Mutational analysis of a nanobody designed against an ABM domain-containing protein

The target is an ABM domain-containing protein from Pseudomonadota, or possibly one domain of it: MRGLRPTPHIKEGDMSAVDLIVVLQASEGRSEQLRDTLEALREASLQEPGCLDYRIAQGHLSANHFFLLERWTDAEALFQHEHTPHFLEGVARVQACCKSIDIQPVTWLPE

The starting nanobody, numbered sequentially along its chain, is: QVQLQESGGGLVQPGGSLRLSCAASGTTKPIPEMGWYRQAPGKERELVASITLSGSARYAESVEGRFTISRDNVKNTLYLQMNSLKPEDTAMYYCRDEISGSWGQGTQVTVSS

Folding the sequences together gives this model.
Amino acid sequence: MRGLRPTPHIKEGDMSAVDLIVVLQASEGRSEQLRDTLEALREASLQEPGCLDYRIAQGHLSANHFFLLERWTDAEALFQHEHTPHFLEGVARVQACCKSIDIQPVTWLPE
Amino acid sequence: QVQLQESGGGLVQPGGSLRLSCAASGTTKPIPEMGWYRQAPGKERELVASITLSGSARYAESVEGRFTISRDNVKNTLYLQMNSLKPEDTAMYYCRDEISGSWGQGTQVTVSS
Repeated sequence: MRGLRPTPHIKEGDMSAVDLIVVLQASEGRSEQLRDTLEALREASLQEPGCLDYRIAQGHLSANHFFLLERWTDAEALFQHEHTPHFLEGVARVQACCKSIDIQPVTWLPE
Repeated sequence: QVQLQESGGGLVQPGGSLRLSCAASGTTKPIPEMGWYRQAPGKERELVASITLSGSARYAESVEGRFTISRDNVKNTLYLQMNSLKPEDTAMYYCRDEISGSWGQGTQVTVSS
């Protein structure tokens, strides 16, 4: 159990949606395990009230490459997501399967 | 396992700036949450700022608008940019891995005329 500690005073952020693109490269022989872990993360994350989108793609040029497209209602929603048990447990499993993980907060350009 | 080493502290005049760094070793994977803490003489260690894996940051009210926490997941390094420093910011500053609870040894920041 994490101990009780003071939470920093949080500046109210932009109420705009937050978008992430995550690029993952599975370790050799671990692509199936990474896929399975990401699917479990997606299923749990979509149950969060603040999760607007959570999509998983696998690369054509290398089956070891995976891409997550995430959209959260606001910065607070993403913060709460990153403190859920399924996130913390899932990230540990993802990190065990990956040789690299790159997380990019993004702004989608106009369509 | 994870070792944390702070650097970048020093003596600075009021209104000045410093940038602290914390290098994490013993792992090649980004730590899911990290924080900066400070402890002034005779006071309890207090959280100054924290940052998640995605870069979501939170700040103590006393430093909001003046300090900026950031991270480089490739270098596995945590930063604290401290601007508009005040004498009350004088403290030993510590980096913490919020998952394991590991601490660095600290770097001293002294703000005085």

All structures and binding effects described here are computed predictions rather than measurements.

The first step is S54R, in CDR2. The serine lies against target L20 and hydrogen-bonds to target E82 through both backbone and side chain. The mutation is predicted to be strongly deleterious, and no reliable complex emerges. Although arginine complements the charge of a glutamate, it probably cannot reproduce the short-range bond made by a small hydroxyl group.

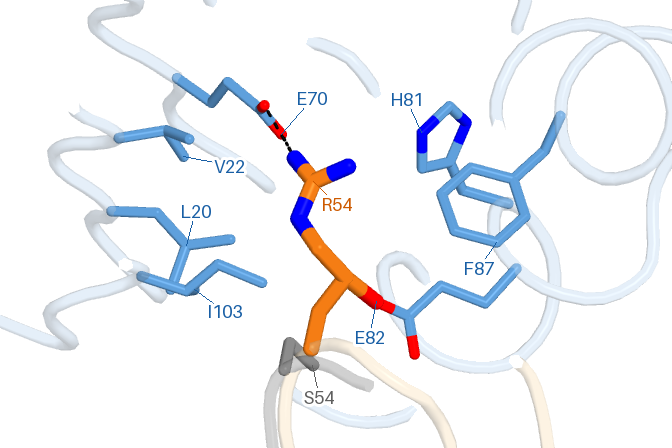
S54R is shown near target L20, E70 and E82, with the old side chain in gray, the new one in orange and target residues in blue. Each close-up shows one of several predicted models, with close polar atoms joined by dashes; the text follows the consensus of the predictions, so the two can differ.

S56V replaces a CDR2 serine that only grazes target A75, L78, F79 and E82. The variant scores above the starting design and becomes the parent sequence, the running best on which later mutations are made. In a shifted pose, the valine rests against target I10, L78 and F79. This surface is hydrophobic, so a nonpolar side chain likely buries it better than serine does.

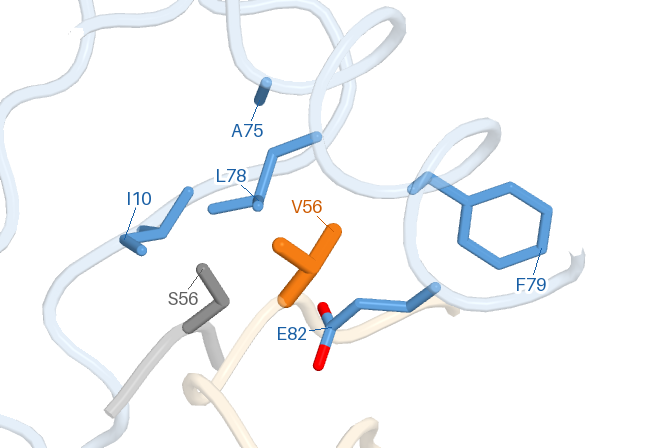
S56V is shown with target I10, L78 and F79.

With S54V, the mutated residue is again the serine bonded to target E82. This variant scores far below the parent sequence and cannot be placed on the target with confidence. Valine is compact but has no hydroxyl, which suggests that modest size alone is not enough here.

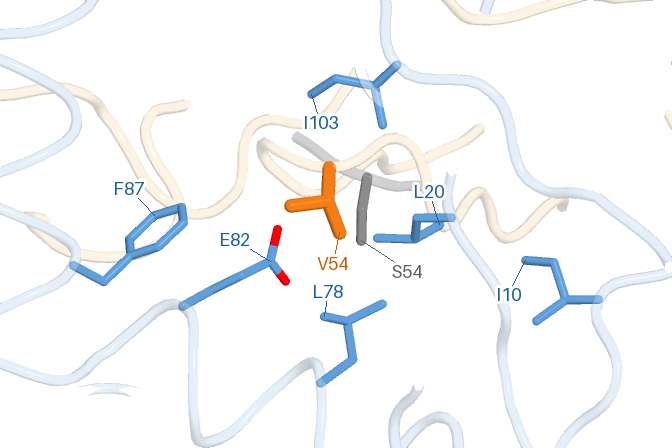
S54V is shown among target L20, L78, E82 and I103.

The next step is P30S/I51Y/T52N. The backbone of P30, in CDR1, bonds to target Q95. In CDR2, I51 has no stable target contact, while T52 sits against target F79 and E82 and hydrogen-bonds to the latter. The combination is predicted to be highly deleterious, with no dependable binding mode. Disturbing T52 is a plausible cause, but the mutations are not separated.

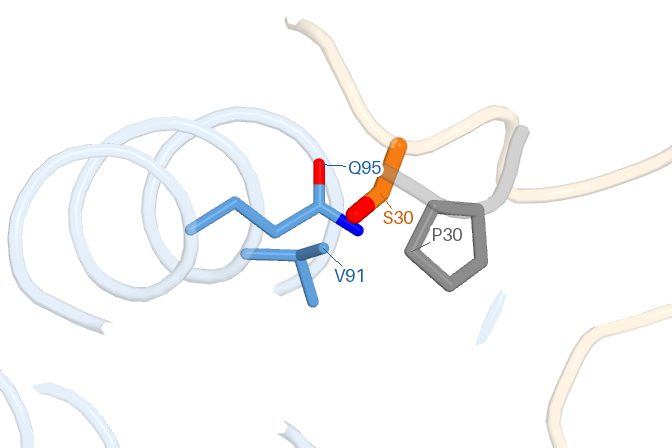
P30S is shown near target V91 and Q95, with the variant laid onto the earlier design's pose.

G55S/R58K/I99D spans CDR2 and CDR3. G55 brushes target P8 and I10, and I99 brushes target L88. R58 lies against target E12 and F79 and forms salt bridges with target E12 and E76. The variant scores below the parent sequence. As the pose shifts, S55 bonds to the backbone of target I103 and D99 to target H83, but K58 only skims target I10. Binder P30 gains nonpolar contacts, while CDR1 loses its hydrogen bonds to target Q95 and H83. The losses apparently outweigh the gains, though no single mutation can be blamed.

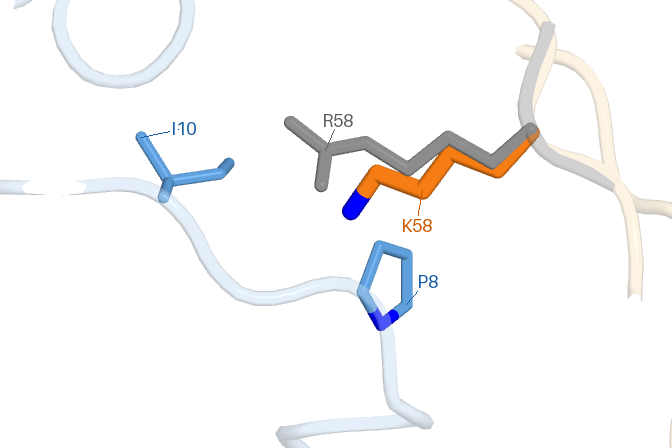
R58K is shown with target P8 and I10, with the old binder laid onto the new pose.

L53F alters a CDR2 leucine that nestles among target F87, V91 and I103 and bonds to target E82 through its backbone. A strongly deleterious effect is predicted. Phenylalanine reaches the same hydrophobic residues, but the pose moves and the backbone bond disappears, as do the contacts of binder K29 and P30 with target Q95. The ring may be too bulky to fit without displacing the loop.

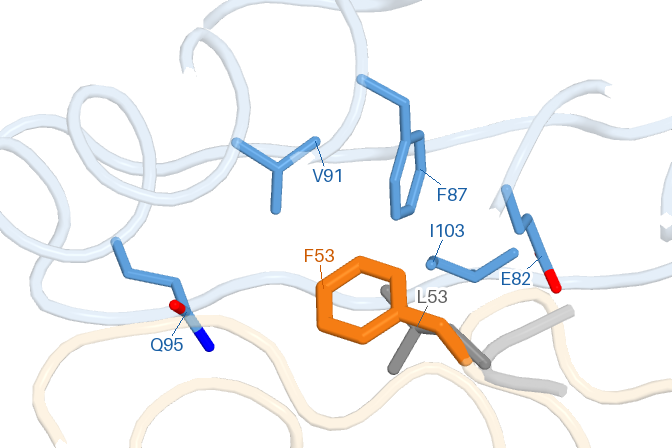
L53F is shown with target E82, F87, V91 and I103.

T52E exchanges the threonine that touches target F79 and bonds to target E82. The result scores far below the parent sequence, and its placement is uncertain. The likely cause is the loss of a compact hydrogen-bond donor, perhaps aggravated by setting one carboxylate beside another.

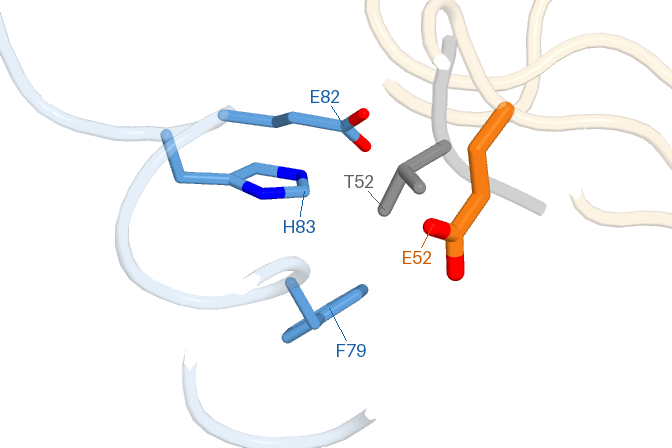
T52E is shown beside target F79, E82 and H83.

In I51R/S54T/R58S, I51 has no lasting target contact, S54 bonds to target E82, and R58 meets target F79 and pairs with target E12 and E76. Together these mutations are predicted to be strongly deleterious. R51 makes no steady contact either, while T54 keeps the bonds to target E82 and touches target L20 and L78. S58 gives up the salt bridges and only grazes target P6 and P8, and in the altered pose binder V56 leaves target I10. Shortening residue 58 may be costly, but the other mutations could also contribute.

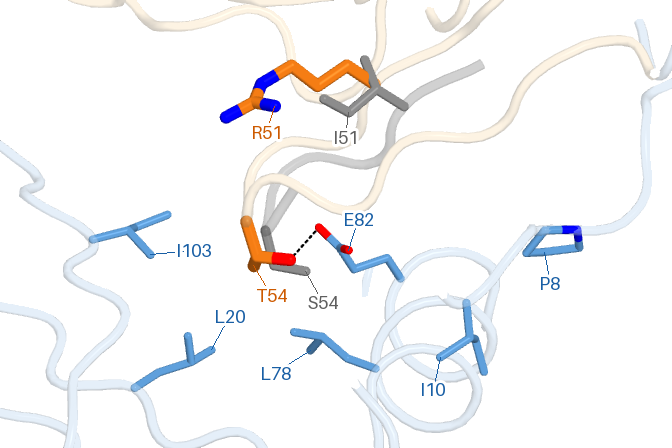
S54T and I51R are shown with target residues including L20, L78 and E82.

K29L concerns a CDR1 lysine that lies along target Q95 and bonds to the backbone of target C98. It is predicted to be neutral, so the parent sequence stays. Leucine loses the bond but contacts target Q95, S100 and I101, and binder S54 settles against target L20 and L78. The added packing seems to balance the lost polar interaction.

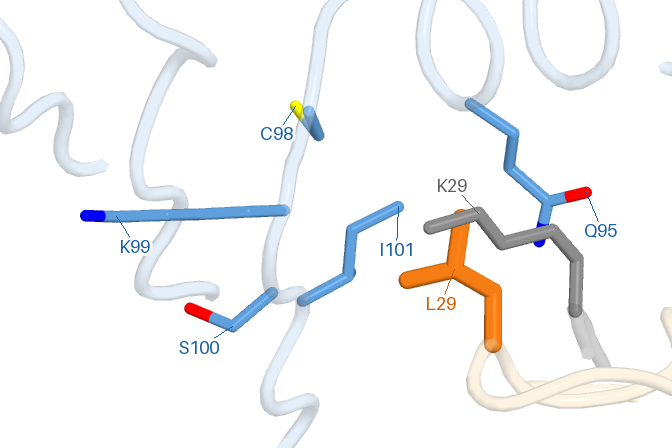
K29L is shown with target Q95, C98, S100 and I101.

E33I replaces the CDR1 glutamate that hydrogen-bonds to target H83. This mutation is predicted to be beneficial and is carried into the parent sequence alongside S56V. Isoleucine rests against the same histidine, and a shift in pose brings binder P32 onto target V91 while drawing binder V56 away from target I10. Burying a carboxylate carries a desolvation cost, so a nonpolar contact may be worth more here than the original bond.

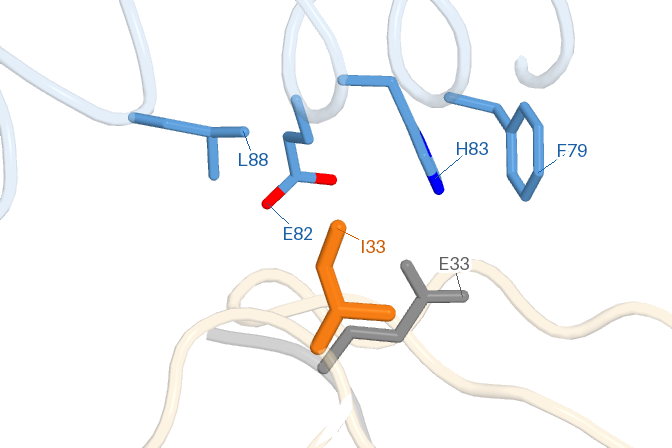
E33I is shown with target F79, E82, H83 and L88.

L53P changes the leucine that now contacts target I103 and retains its backbone bond to target E82. The variant scores below the parent sequence. Proline touches target E82 and F87 in a shifted pose, but the bond and the contact with target I103 are gone. Its lack of a backbone NH and its shorter reach could account for both losses.

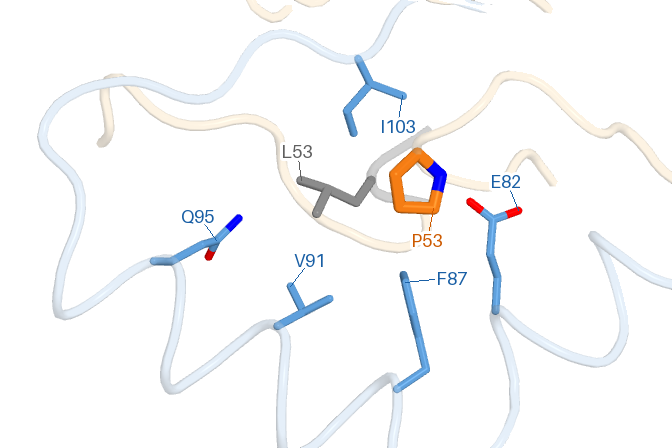
L53P is shown with target E82, F87 and I103.

S54K returns to the serine whose backbone and hydroxyl both engage target E82. The prediction is strongly deleterious. The lysine nevertheless contacts target L20, L78, E82, F87 and I103, forms a salt bridge with target E70 and keeps the backbone bond. The pose shifts, however, and the side-chain bond to target E82 is lost. As with arginine and valine, losing the hydroxyl is the probable problem, and a charge in such nonpolar surroundings may add to it.

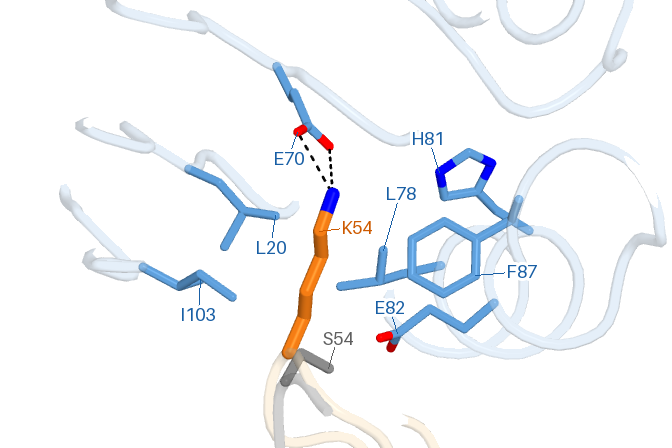
S54K is shown with target L20, E70, L78, E82, F87 and I103.

The following step is K29M/S50F/L53K. K29 bonds to the backbone of target Q95 and C98, S50 in CDR2 lightly touches target F79, and L53 engages target E82 and I103. Scoring far below the parent sequence, the variant yields no trustworthy complex. Lysine seems poorly suited to the hydrophobic site around residue 53, although crowding by F50 is also possible.

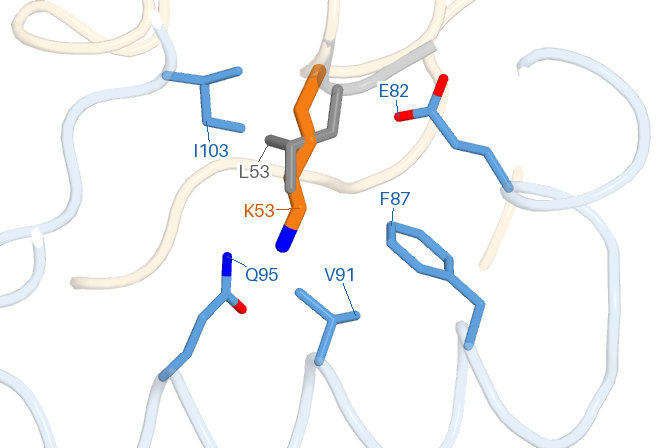
L53K is shown near target F87, V91 and I103, with the variant laid onto the earlier design's pose.

K29W/S54F/R58F puts aromatic rings in place of polar side chains. K29 bonds to target Q95 and C98, S54 bonds to target E82, and R58 pairs with target E76 while lying against target F79. The set is predicted to be highly deleterious, and the binding mode is unresolved. Given the single mutations at position 54, losing that serine may be sufficient explanation, so little can be concluded about the other rings.

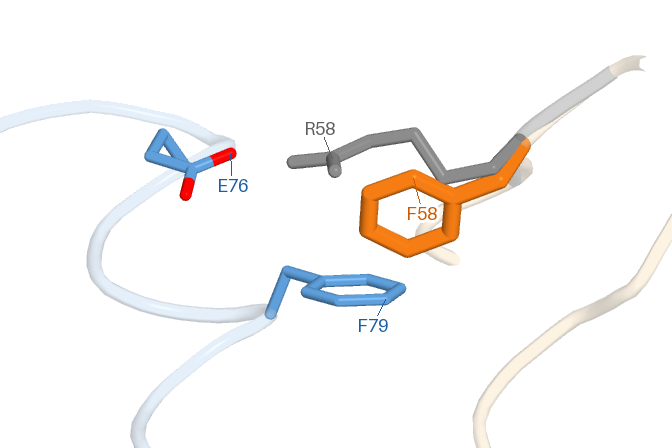
R58F is shown near target E76 and F79, with the variant laid onto the earlier design's pose.

I33T/T52I/L53M alters the residues that contact target H83, target F79 and E82, and target E82 and I103, respectively. It scores far below the parent sequence. In the shifted complex, M53 preserves the backbone bond and meets target F87, V91 and I103. I52 touches target L78, F79 and E82 but has no hydroxyl to offer, T33 makes only faint contact with target H83, and binder P32 leaves target V91. The changes at 52 and 33 look the likelier causes, though neither is isolated.

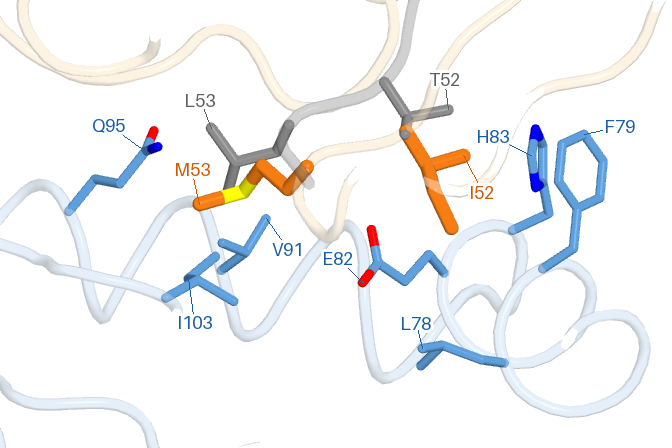
L53M and T52I are shown with target residues including F79, E82, V91 and I103.

T52R places a positive charge at the threonine that adjoins target F79 and bonds to target E82. It is predicted to be strongly deleterious, leaving no well-defined pose. Since both charges fare badly here, the position appears to need the small size and hydroxyl of threonine more than electrostatic complementarity.

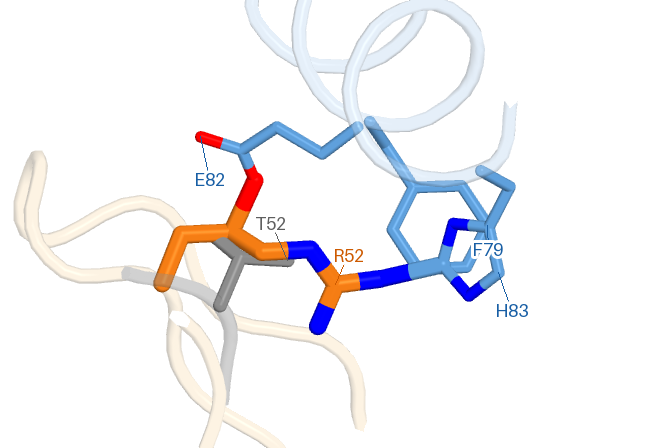
T52R is shown beside target F79, E82 and H83.

T28N changes a CDR1 residue with no persistent target contact. The variant scores about level with the parent sequence and is not retained. Although the pose shifts, asparagine finds no stable partner either, consistent with a position outside the interface.

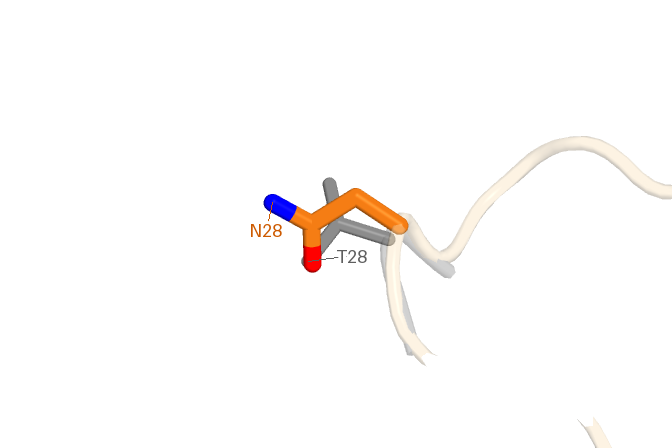
T28N is shown with the old binder laid onto the new pose and no target residue close enough to be drawn.

I33Q replaces the isoleucine resting against target H83. The mutation is predicted to be deleterious. In a shifted pose, glutamine still touches the histidine and adds hydrogen bonds to it and to the backbone of target E82. As with the original glutamate, polar bonds here may not repay the cost of removing the side chain from water.

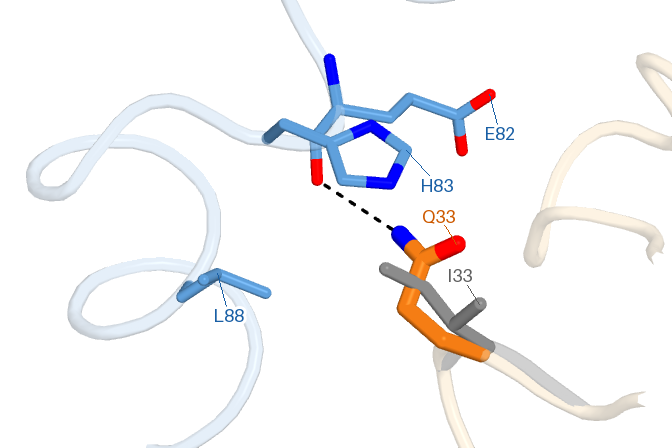
I33Q is shown with target E82, H83 and L88, with the old binder laid onto the new pose.

In P30V/V56P/R58L, P30 bonds through its backbone to target Q95, V56 contacts target A75, L78 and F79, and R58 touches target F79 and pairs with target E76. The variant scores above the parent sequence, and all three mutations are kept. V30 preserves the backbone bond, P56 stays against target L78 and F79, and L58 trades the salt bridge for contact with target P6 and P8 while still covering F79. With the shift in pose, binder P32 gains target L88 and binder S54 gains target L20, while binder K29 releases target C98. Broader hydrophobic burial is a plausible reason, but the credit cannot be divided among the mutations.

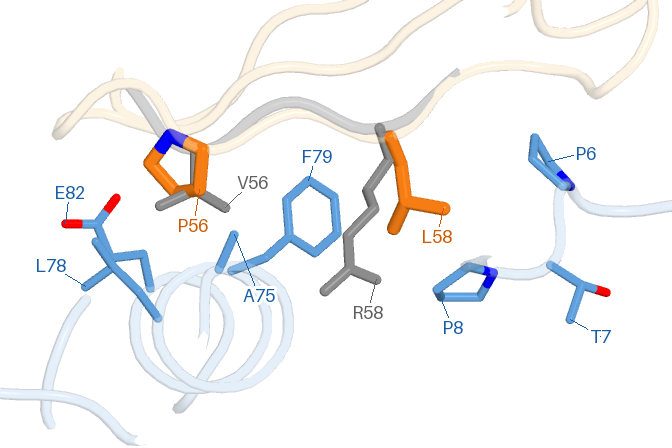
R58L and V56P are shown with target P6, P8, L78 and F79, with the old binder laid onto the new pose.

This variant is the best design overall. It carries P30V/E33I/S56P/R58L relative to the starting nanobody, scores far above it, and has a confidently predicted interface.

Its sequence is: QVQLQESGGGLVQPGGSLRLSCAASGTTKVIPIMGWYRQAPGKERELVASITLSGPALYAESVEGRFTISRDNVKNTLYLQMNSLKPEDTAMYYCRDEISGSWGQGTQVTVSS

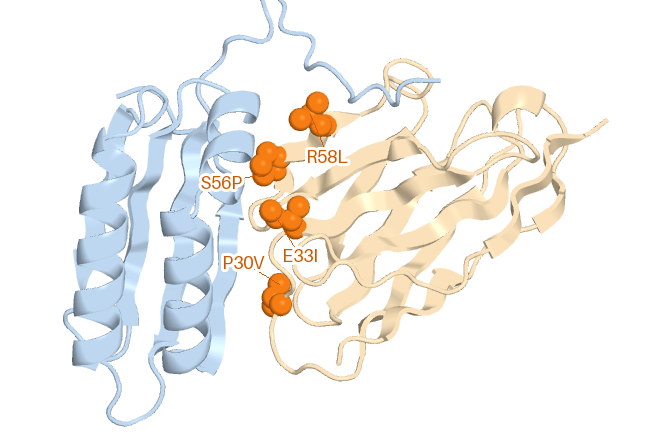
The final complex is shown with the target in pale blue, the binder in pale orange and the side chains that differ from the start as orange spheres.

The predictions favor a binder that holds target E82 with CDR2 and covers the surrounding surface with nonpolar side chains. Binder T52 and S54 supply small hydroxyl groups to this glutamate, and the backbone at positions 53 and 54 also bonds to it. Leucine suits position 53, where it fits against target F87 and I103. Around this core, the models prefer isoleucine at binder position 33, against target H83 and L88, and a compact nonpolar residue at 56, against target L78 and F79. Leucine at 58 covers target P6, P8 and F79, although the support for it, as for V30 and P56, comes only from a combined step. Binder P32 and I99 add contact with target L88, and the backbone of residue 30 bonds to target Q95. Positions 28 and 29 each tolerate the single mutation tried there.

The predictions disfavor long or charged side chains at binder positions 52 and 54, loss of the hydroxyl at either, phenylalanine or proline at 53, and glutamate or glutamine at 33. On this target, an added salt bridge or hydrogen bond is not expected to improve binding if it disturbs the bonds to target E82 or replaces a well-fitted nonpolar contact.